# Sequence changes in a minibinder against a fungal lipase-type domain-containing protein

The target was a fungal lipase-type domain-containing protein.

Target sequence: MNQRILLITGWGGGTKLLNALQQALQQQGHEVVLINIFNALDQSVLQQQVEQAKDFDVICGWSLGGQLASLLVEQIKQQYQQQKVLITLASNPCFVANAEWQTAMSQTTFHNFKQSFEHDAIATLKKFGFMVCQGSATTREDFVHLQSLIQPQNLELLKQGLACLEQLNNVAILNNYAGKQYHIFAQQDFLVSHKVYEKFKNFTAKFLDVELVNGSHGVPVFDFLSLSDKICQYLQKIE

Starting minibinder sequence: MSVKESLRKMVKSDDLDLEKAEKLIEEWAKKNGMSADEADELFEEFFSFLFSNPTDEQLDKFLDKFDD

The predicted pose of the binder on its target:
């Protein structure tokens, strides 16, 4: 049966990065709408996205997009009593470490990233793109490919995305979500440690599955066929 | 080549390899009597430093911790 999938990209590069994954899922018979990140810290922006997202069966997100997808399924459940299928790709429910969630980027590292971005956004985005590719067997080729897909982004949207990465903590949301949720992590991901995969095994959510695949943080870009097949396998299981 | 020199070369070139850097730091830490957790902390510090836009002098000073 065809699913309607909302697909949310990650921070920094725009939606073209996921065009191939979108097309692969569409070739499997699904309707896929691909969107950029949005400022979930603004309640009117979040509500606007909830109104659009409630008409989908599946909400899927990469990296920051996974945090945004998690917020959407929670809000849809609260407001419309609908349990959407949640899928996250190389995402962390909380990207900045704290006393209760230590499998995340340290506060010092995130502070340094923000300072680097404020000093030179262009250089920082290029370095970030190279970090997305780290851990791949073909890192240099992957980086060239990534750079060919990156689209110029609005500076204010980028700042809003950094604020989301810094402030969002979806750990409790995911642990309490009653709908089906599937989380794919990458073994060689240097931005979202594979230790997050191990922490998810301790969640008490009723319908939560996790999987660890080989590759970098960029697996949704570079291994889109394999991820498309895996996503479709999840969707077949719920039928 | 020393761990310091290897890490400096990685940072200065287009060929940064975080898997190799992690392994080099882990091996150096073991050689110096450090635990796995201490090795992880060293790599995290290196990773954090990469985002600080260091000058060449700042990079060399940071990498001095891998001298022995």
């Amino acid at each position: 049966m065809n699913q309607r999938i909302l697909l949310i990209t990650g921070w920094g590069g725009g939606t073209k990065l996921l065009n191939a994954l979108q097309q692969a899922l569409q070739q499997q018979g699904h309707e896929v709408v691909l969107i950029n990140i949005f400022n979930a810290l603004d309640q009117s922006v979040l509500q606007q996205q909830v109104e659009q997202a409630k008409d989908f069966d599946v909400i899927c997100g990469w990296s920051l997009g996974g945090q945004l997808a998690s917020l959407l399924v929670e809000q849809i459940k609260q407001q419309y009593q609908q349990q959407k299928v949640l899928i996250t790709l190389a995402s962390n429910p909380c990207f900045v470490a704290n006393a209760e969630w230590q499998t995340a980027m340290s506060q010092t590292t995130f502070h340094n990233f923000k300072q680097s971005f404020e000093h030179d956004a262009i250089a920082t985005l290029k370095k970030f793109g190279f970090m997305v590719c780290q851990g791949s067997a073909t890192t240099r080729e992957d980086f060239v490919h990534l750079q060919s897909l990156i689209q110029p982004q609005n500076l204010e949207l980028l700042k809003q995305g950094l604020a989301c990465l810094e402030q969002l903590n979806n750990v409790a949301i995911l642990n309490n979500y009653a709908g089906k949720q599937y989380h794919i992590f990458a073994q060689q991901d240097f931005l979202v440690s594979h230790k997050v995969y191990e922490k998810f095994k301790n969640f008490t959510a009723k319908f939560l599955d996790v999987e660890l695949v080989n590759g970098s943080h960029g697996v949704p870009v570079f291994d889109f066929l394999s991820l498309s097949d895996k996503i479709c396998q999840y969707l077949q299981k719920i039928e | 080549m020393s761990v310091k020199e290897s890490l400096r070369k990685m940072v200065k070139s287009d060929d940064l390899d975080l898997e190799k850097a992690e392994k080099l730091i882990e091996e150096w830490a073991k050689k110096n009597g450090m635990s796995a957790d201490e090795a992880d902390e060293l790599f995290e510090e290196f990773f954090s430093f990469l985002f600080s836009n260091p000058t060449d002098e700042q990079l060399d000073k940071f990498l001095d911790k891998f001298d022995d």

All structures described here, and all gains, losses and unchanged outcomes, were computed rather than measured.

## 1. p.Asp17Leu, p.Asp40Leu, p.Leu50Arg and p.Phe51His

These four mutations gave a large loss of predicted affinity against the starting design, which remained the template. In binder helix 3, Asp40 had formed a salt bridge with target Lys195, Leu50 had rested on target Met131, and Phe51 had contacted target Thr109, Asn112, Phe113 and Met131. Binder loop residue Asp17 had only grazed target Gln134. The candidate could not be placed reliably, perhaps because it removed a charge pair while making a hydrophobic patch more polar.

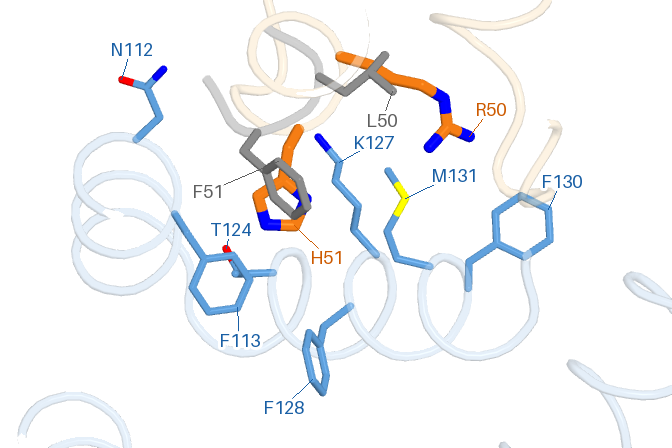
Mutations p.Phe51His and p.Leu50Arg are overlaid on the template pose, with old side chains gray, new ones orange and target residues, including Phe113, Lys127 and Met131, blue. These views use one predicted model apiece and draw its polar contacts as dashes; only those that persist from model to model count as bonds in the text.

## 2. p.Leu18Pro

For p.Leu18Pro, the prediction was much looser binding, and the template was kept. Leu18, in binder helix 2, had lain against target Gln134 and Phe190 and made a backbone hydrogen bond to Gln134. No dependable binding mode emerged with proline, which lacks an amide hydrogen and may have disrupted both the bond and the packing.

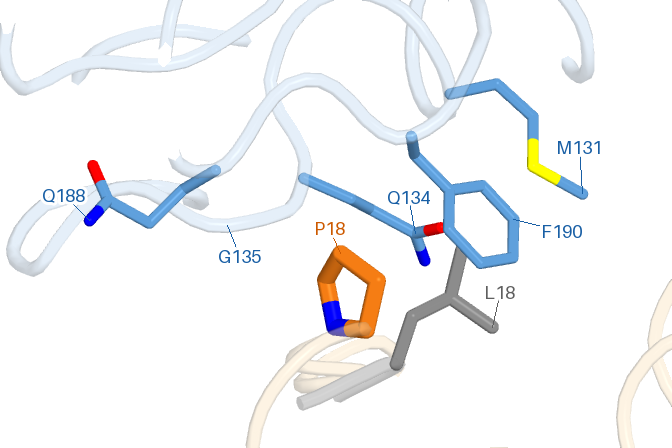
Mutation p.Leu18Pro is shown with target Met131, Gln134 and Phe190.

## 3. p.Phe43Leu, p.Phe47Lys, p.Ser48Ala and p.Phe51Trp

The predicted effect of these helix 3 mutations was much weaker binding, and the candidate was discarded. Binder Phe43 had contacted target Phe190, while binder Phe47, Ser48 and Phe51 had clustered around target Thr109. The new complex was too uncertain to interpret. Exchanging two aromatic rings for leucine and a charged lysine plausibly eroded this face, but individual effects could not be separated.

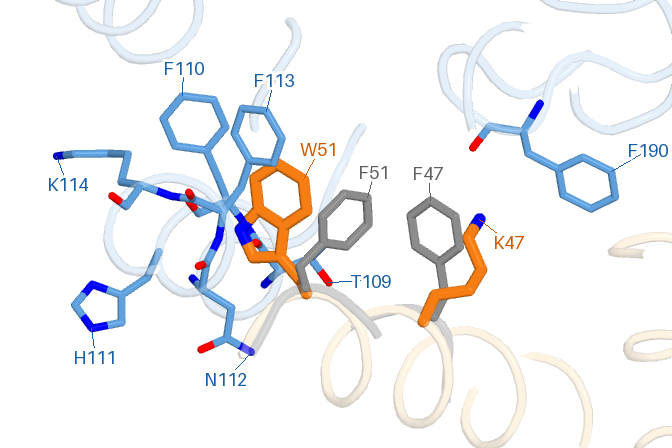
Mutations p.Phe51Trp and p.Phe47Lys are overlaid on the template pose near target Thr109, Asn112 and Phe113.

## 4. p.Asp15Tyr

With p.Asp15Tyr, the modelled binder appeared to bind much less tightly, so the template stood. Binder loop residue Asp15 had formed a salt bridge with target Arg140. Tyrosine is bulky and uncharged, and losing that pairing may explain why the candidate had no well-defined position on the target.

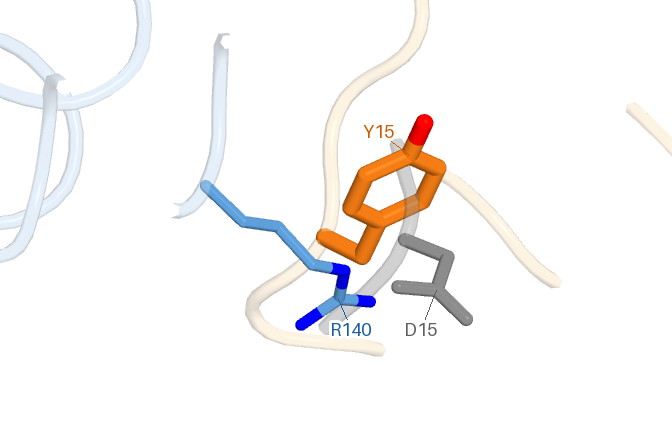
Mutation p.Asp15Tyr is shown with target Arg140.

## 5. p.Phe51Trp

On its own, p.Phe51Trp produced a large gain in predicted affinity, and this candidate became the template. Binder Trp51 kept the contacts with target Asn112, Phe113 and Met131, gave up Thr109, and reached Lys127 and Phe128. Binder Phe47 also gained contact with target Met131. The larger indole ring probably filled this mostly hydrophobic, helical surface more completely. In candidate 3, the accompanying mutations had evidently masked that benefit.

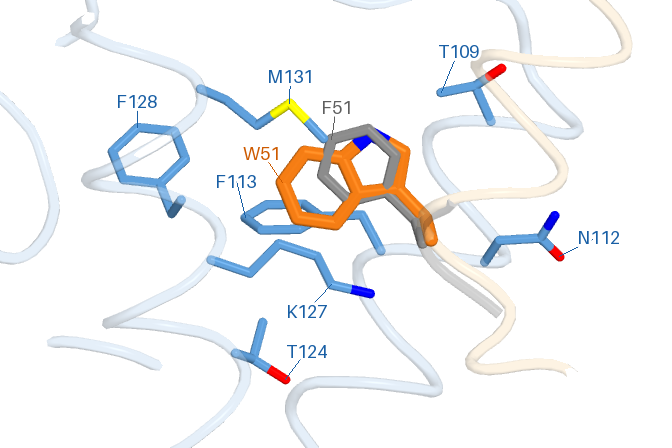
Mutation p.Phe51Trp is shown with target Asn112, Phe113, Lys127, Phe128 and Met131.

## 6. p.Trp51Met

As for p.Trp51Met, the candidate was predicted to bind far more loosely, and tryptophan was retained. Binder Met51 touched target Thr109, Phe113 and Met131 but lost Asn112, Lys127 and Phe128. A new contact between binder Ser52 and target Asn112 did not compensate. Hydrophobicity alone therefore seemed insufficient, with a broad, rigid ring fitting better than a flexible chain.

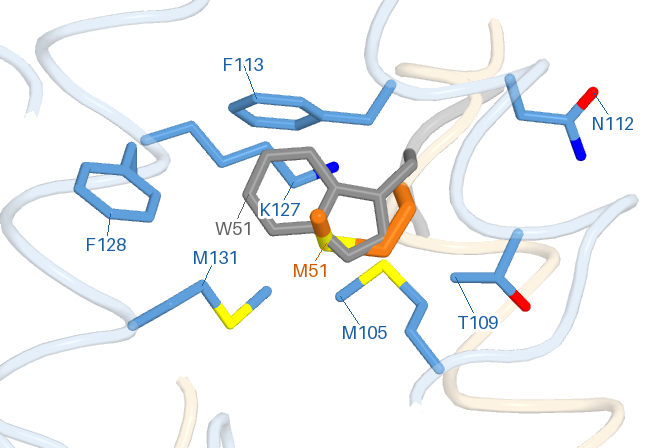
Mutation p.Trp51Met is shown with target Thr109, Phe113, Phe128 and Met131.

## 7. p.Met34Lys

The expected effect of p.Met34Lys was neither stronger nor weaker binding, and it was not carried forward. Neither side chain at this binder loop position engaged the target consistently, which probably explained the tolerance. Elsewhere, binder Leu16 gained packing against target Phe130 and Gln134, while binder Asn53 lost a hydrogen bond to target Lys127.

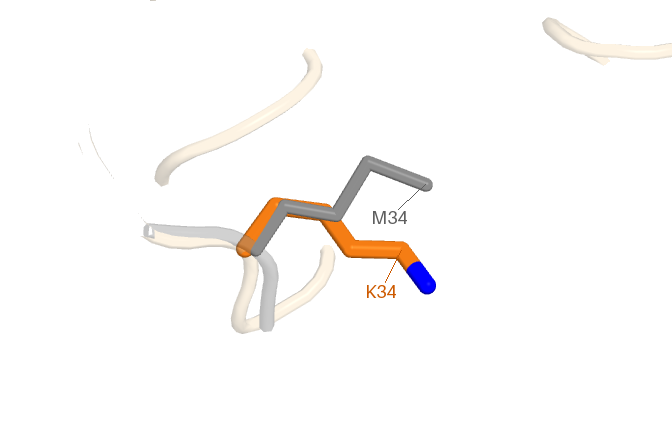
Mutation p.Met34Lys is shown with no target residue near enough to draw.

## 8. p.Glu44Tyr

With p.Glu44Tyr, the binder was predicted to hold the target much less tightly, and the mutation was rejected. Glu44, in binder helix 3, had hydrogen-bonded to target Ser106 and Thr109. No reliable complex was obtained with tyrosine, whose ring may have been too bulky to replace a carboxylate beside these small polar residues.

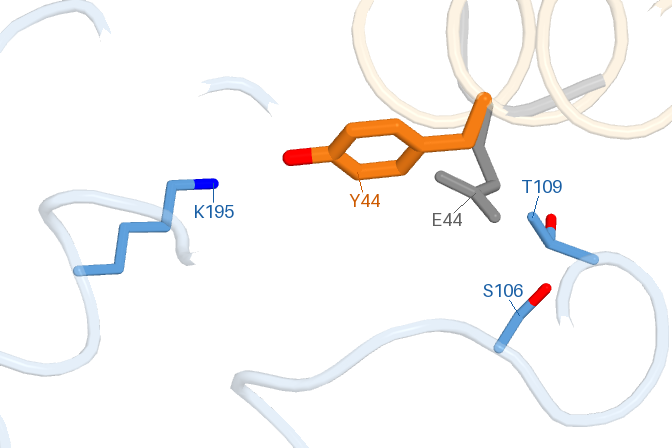
Mutation p.Glu44Tyr is overlaid on the template pose near target Ser106, Thr109 and Lys195.

## 9. p.Leu24Glu and p.Ser48Ala

This pair yielded a gain in predicted affinity, and both mutations entered the template. Position 24, in binder helix 2, had no persistent target contact before or after. Binder Ala48 lost serine's side-chain hydrogen bonds to target Thr109 and Asn112, but kept the backbone bond to Asn112 and packed against Thr108 as well as Thr109. The bond from binder Asn53 to target Lys127 also disappeared. The serine hydroxyl thus seemed dispensable, although neither mutation could be credited alone.

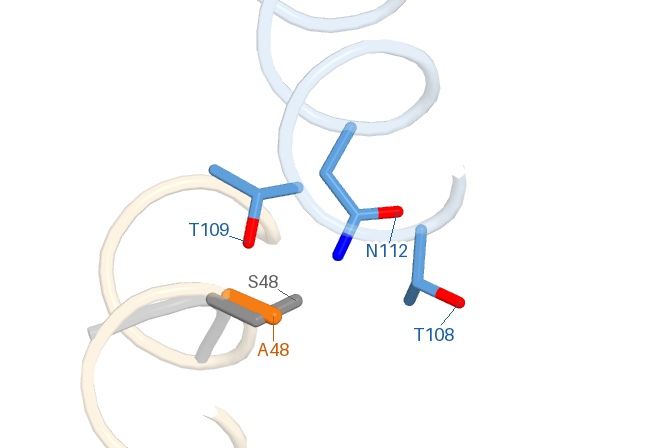
Mutation p.Ser48Ala is shown with target Thr108, Thr109 and Asn112.

## 10. p.Phe43Leu and p.Phe49Leu

For these two mutations, much looser binding was computed, leaving the template unchanged. In binder helix 3, Phe43 had leaned on target Phe190, whereas Phe49 had scarcely reached target Asn112. The candidate's placement was uncertain, and the loss of either ring could have disturbed the interface or the binder's own packing.

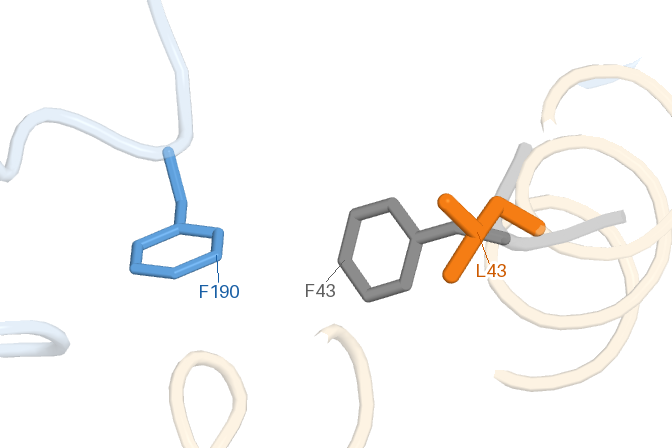
Mutation p.Phe43Leu is shown with target Phe190.

## 11. p.Phe43Leu

The predicted effect of p.Phe43Leu alone was much weaker binding, and it was set aside. Again no credible binding mode emerged, so this mutation could have sufficed for the losses in candidates 3 and 10. Leucine is hydrophobic, but presumably could not reproduce the ring-to-ring contact between binder Phe43 and target Phe190.

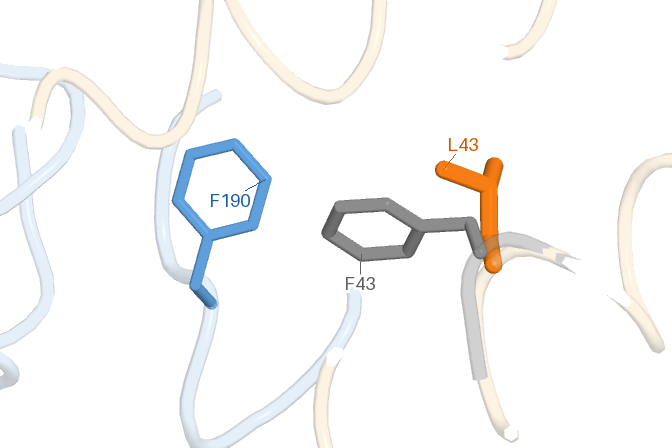
Mutation p.Phe43Leu is overlaid on the template pose beside target Phe190.

## 12. p.Asp15Arg

With p.Asp15Arg, modelled binding appeared far less tight, and aspartate was kept. The salt bridge to target Arg140 gave way to a marginal contact, and binder Leu18 replaced Leu16 against target Met131. The two arginines probably repelled each other. Since neutral tyrosine had also fared badly, the missing negative charge was the simplest shared explanation.

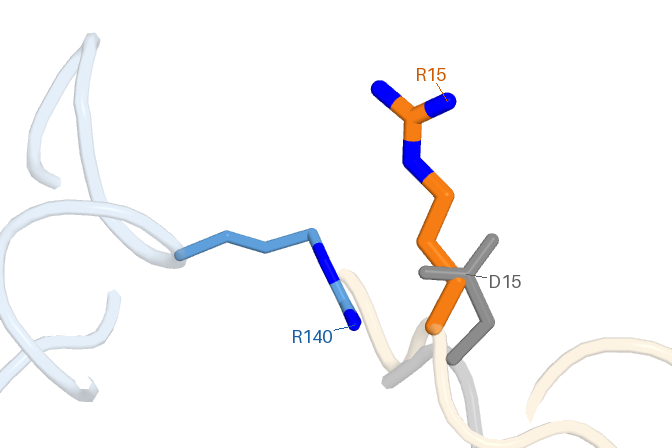
Mutation p.Asp15Arg is shown with target Arg140.

## 13. p.Arg8Asp, p.Glu19Gln, p.Glu22Lys and p.Ser52Thr

Together these mutations brought a gain in predicted affinity and defined the new template. In binder helix 2, Gln19 added target Gly135 to that position's contact with Phe190, while Lys22 largely withdrew from Phe190. In binder helix 3, Thr52 settled against target Asn112, which serine had only brushed. Position 8, in binder helix 1, still made no stable target contact.

Binder Asn53 regained its hydrogen bond to target Lys127, and binder Ala48 lost target Thr108. Threonine's extra methyl group and a neutral amide beside target Phe190 may have helped, but neither was tested separately.

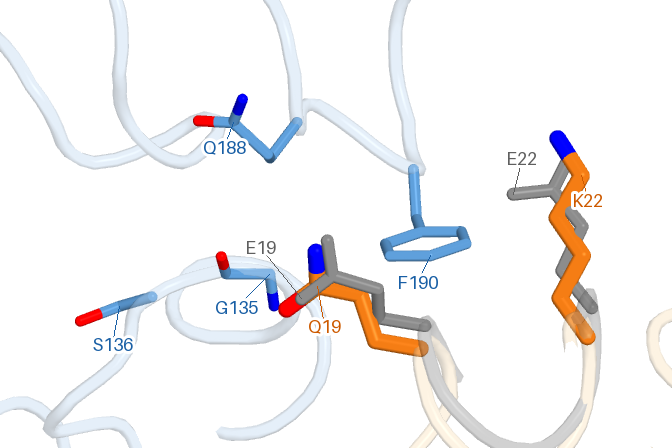
Mutations p.Glu19Gln and p.Glu22Lys are shown with target Gly135, Ser136, Gln188 and Phe190.

## 14. p.Asp17Pro, p.Leu18Phe, p.Glu44Met and p.Asn53Asp

For this combination, the prediction was much looser binding, and none of it was adopted. In the template, Asp17 and Glu44 had made only glancing contacts with target Gln134 and Thr109, respectively. Binder Leu18 had engaged target Gln134 and Phe190, and binder loop residue Asn53 had hydrogen-bonded to target Ser116 and Lys127. Without a trustworthy complex, a stiffened loop, crowding at position 18 and altered hydrogen bonding all remained possible causes.

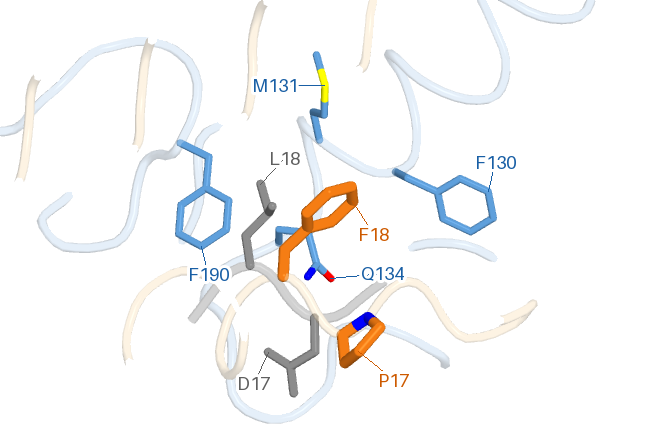
Mutations p.Leu18Phe and p.Asp17Pro are shown with target Phe130, Met131, Gln134 and Phe190.

## 15. p.Glu27Asp

The computed effect of p.Glu27Asp was essentially unchanged binding, and the template was retained. The mutation shortened a side chain in binder helix 2 while preserving its charge, and neither residue made lasting contact with the target.

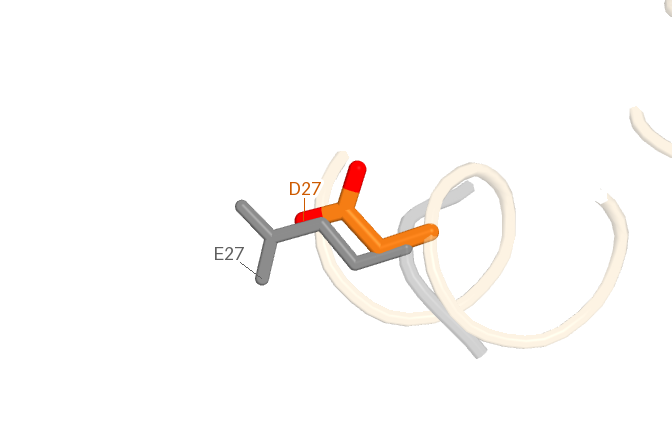
Mutation p.Glu27Asp is shown with no target residue within drawing distance.

## 16. p.Leu18Pro

With p.Leu18Pro on the current template, the binder was predicted to bind much less tightly, and leucine was kept. Binder Leu18 had still provided the backbone bond to target Gln134 and the packing against Gln134 and Phe190. As in candidate 2, no convincing placement was found, suggesting that gains elsewhere could not offset proline here.

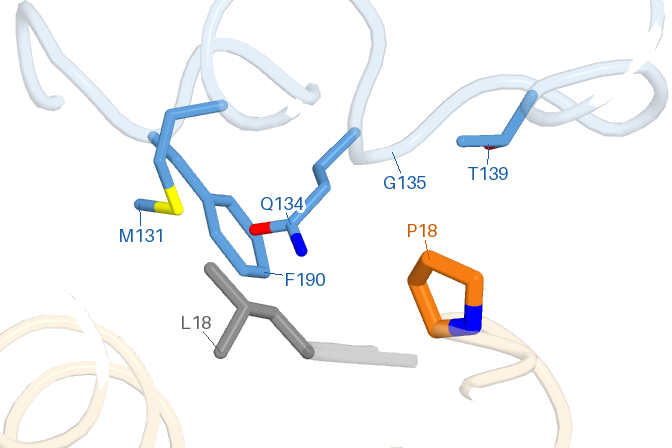
Mutation p.Leu18Pro is shown with target Gln134, Gly135 and Phe190.

## The resulting design and the target's preferences

Candidate 13 was the best overall, with a confidently modelled interface and much stronger predicted binding than the starting design. It carried p.Arg8Asp, p.Glu19Gln, p.Glu22Lys, p.Leu24Glu, p.Ser48Ala, p.Phe51Trp and p.Ser52Thr.

Final sequence: MSVKESLDKMVKSDDLDLQKAKKEIEEWAKKNGMSADEADELFEEFFAFLWTNPTDEQLDKFLDKFDD

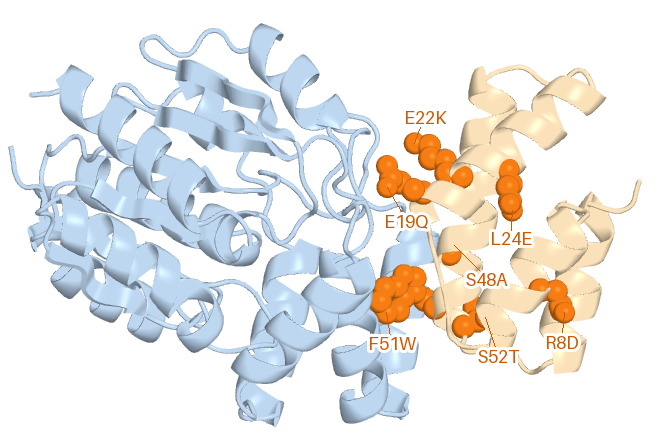
The final complex is shown with the target pale blue, the binder pale orange and side chains differing from the start as orange spheres.

The predictions favored an aromatic face on binder helix 3, with tryptophan at 51 against target Phe113, Phe128 and Met131, and phenylalanine at 43 against target Phe190. They also favored aspartate at binder position 15, opposite target Arg140, and leucine at 18, with its backbone free to bond to target Gln134.

Binder Phe47 supplied further packing, Asp40 a salt bridge, Asn53 hydrogen bonds, and Asp14, Leu16 and Leu50 backbone bonds, though none was varied alone. Binder Gln19, Ala48 and Thr52 were favored only within combinations, and single mutations at the noncontacting positions 27 and 34 mattered little. The binder changes to avoid, on these predictions, were proline at 18, tyrosine or arginine at 15, leucine at 43, tyrosine at 44, and methionine or a return to phenylalanine at 51.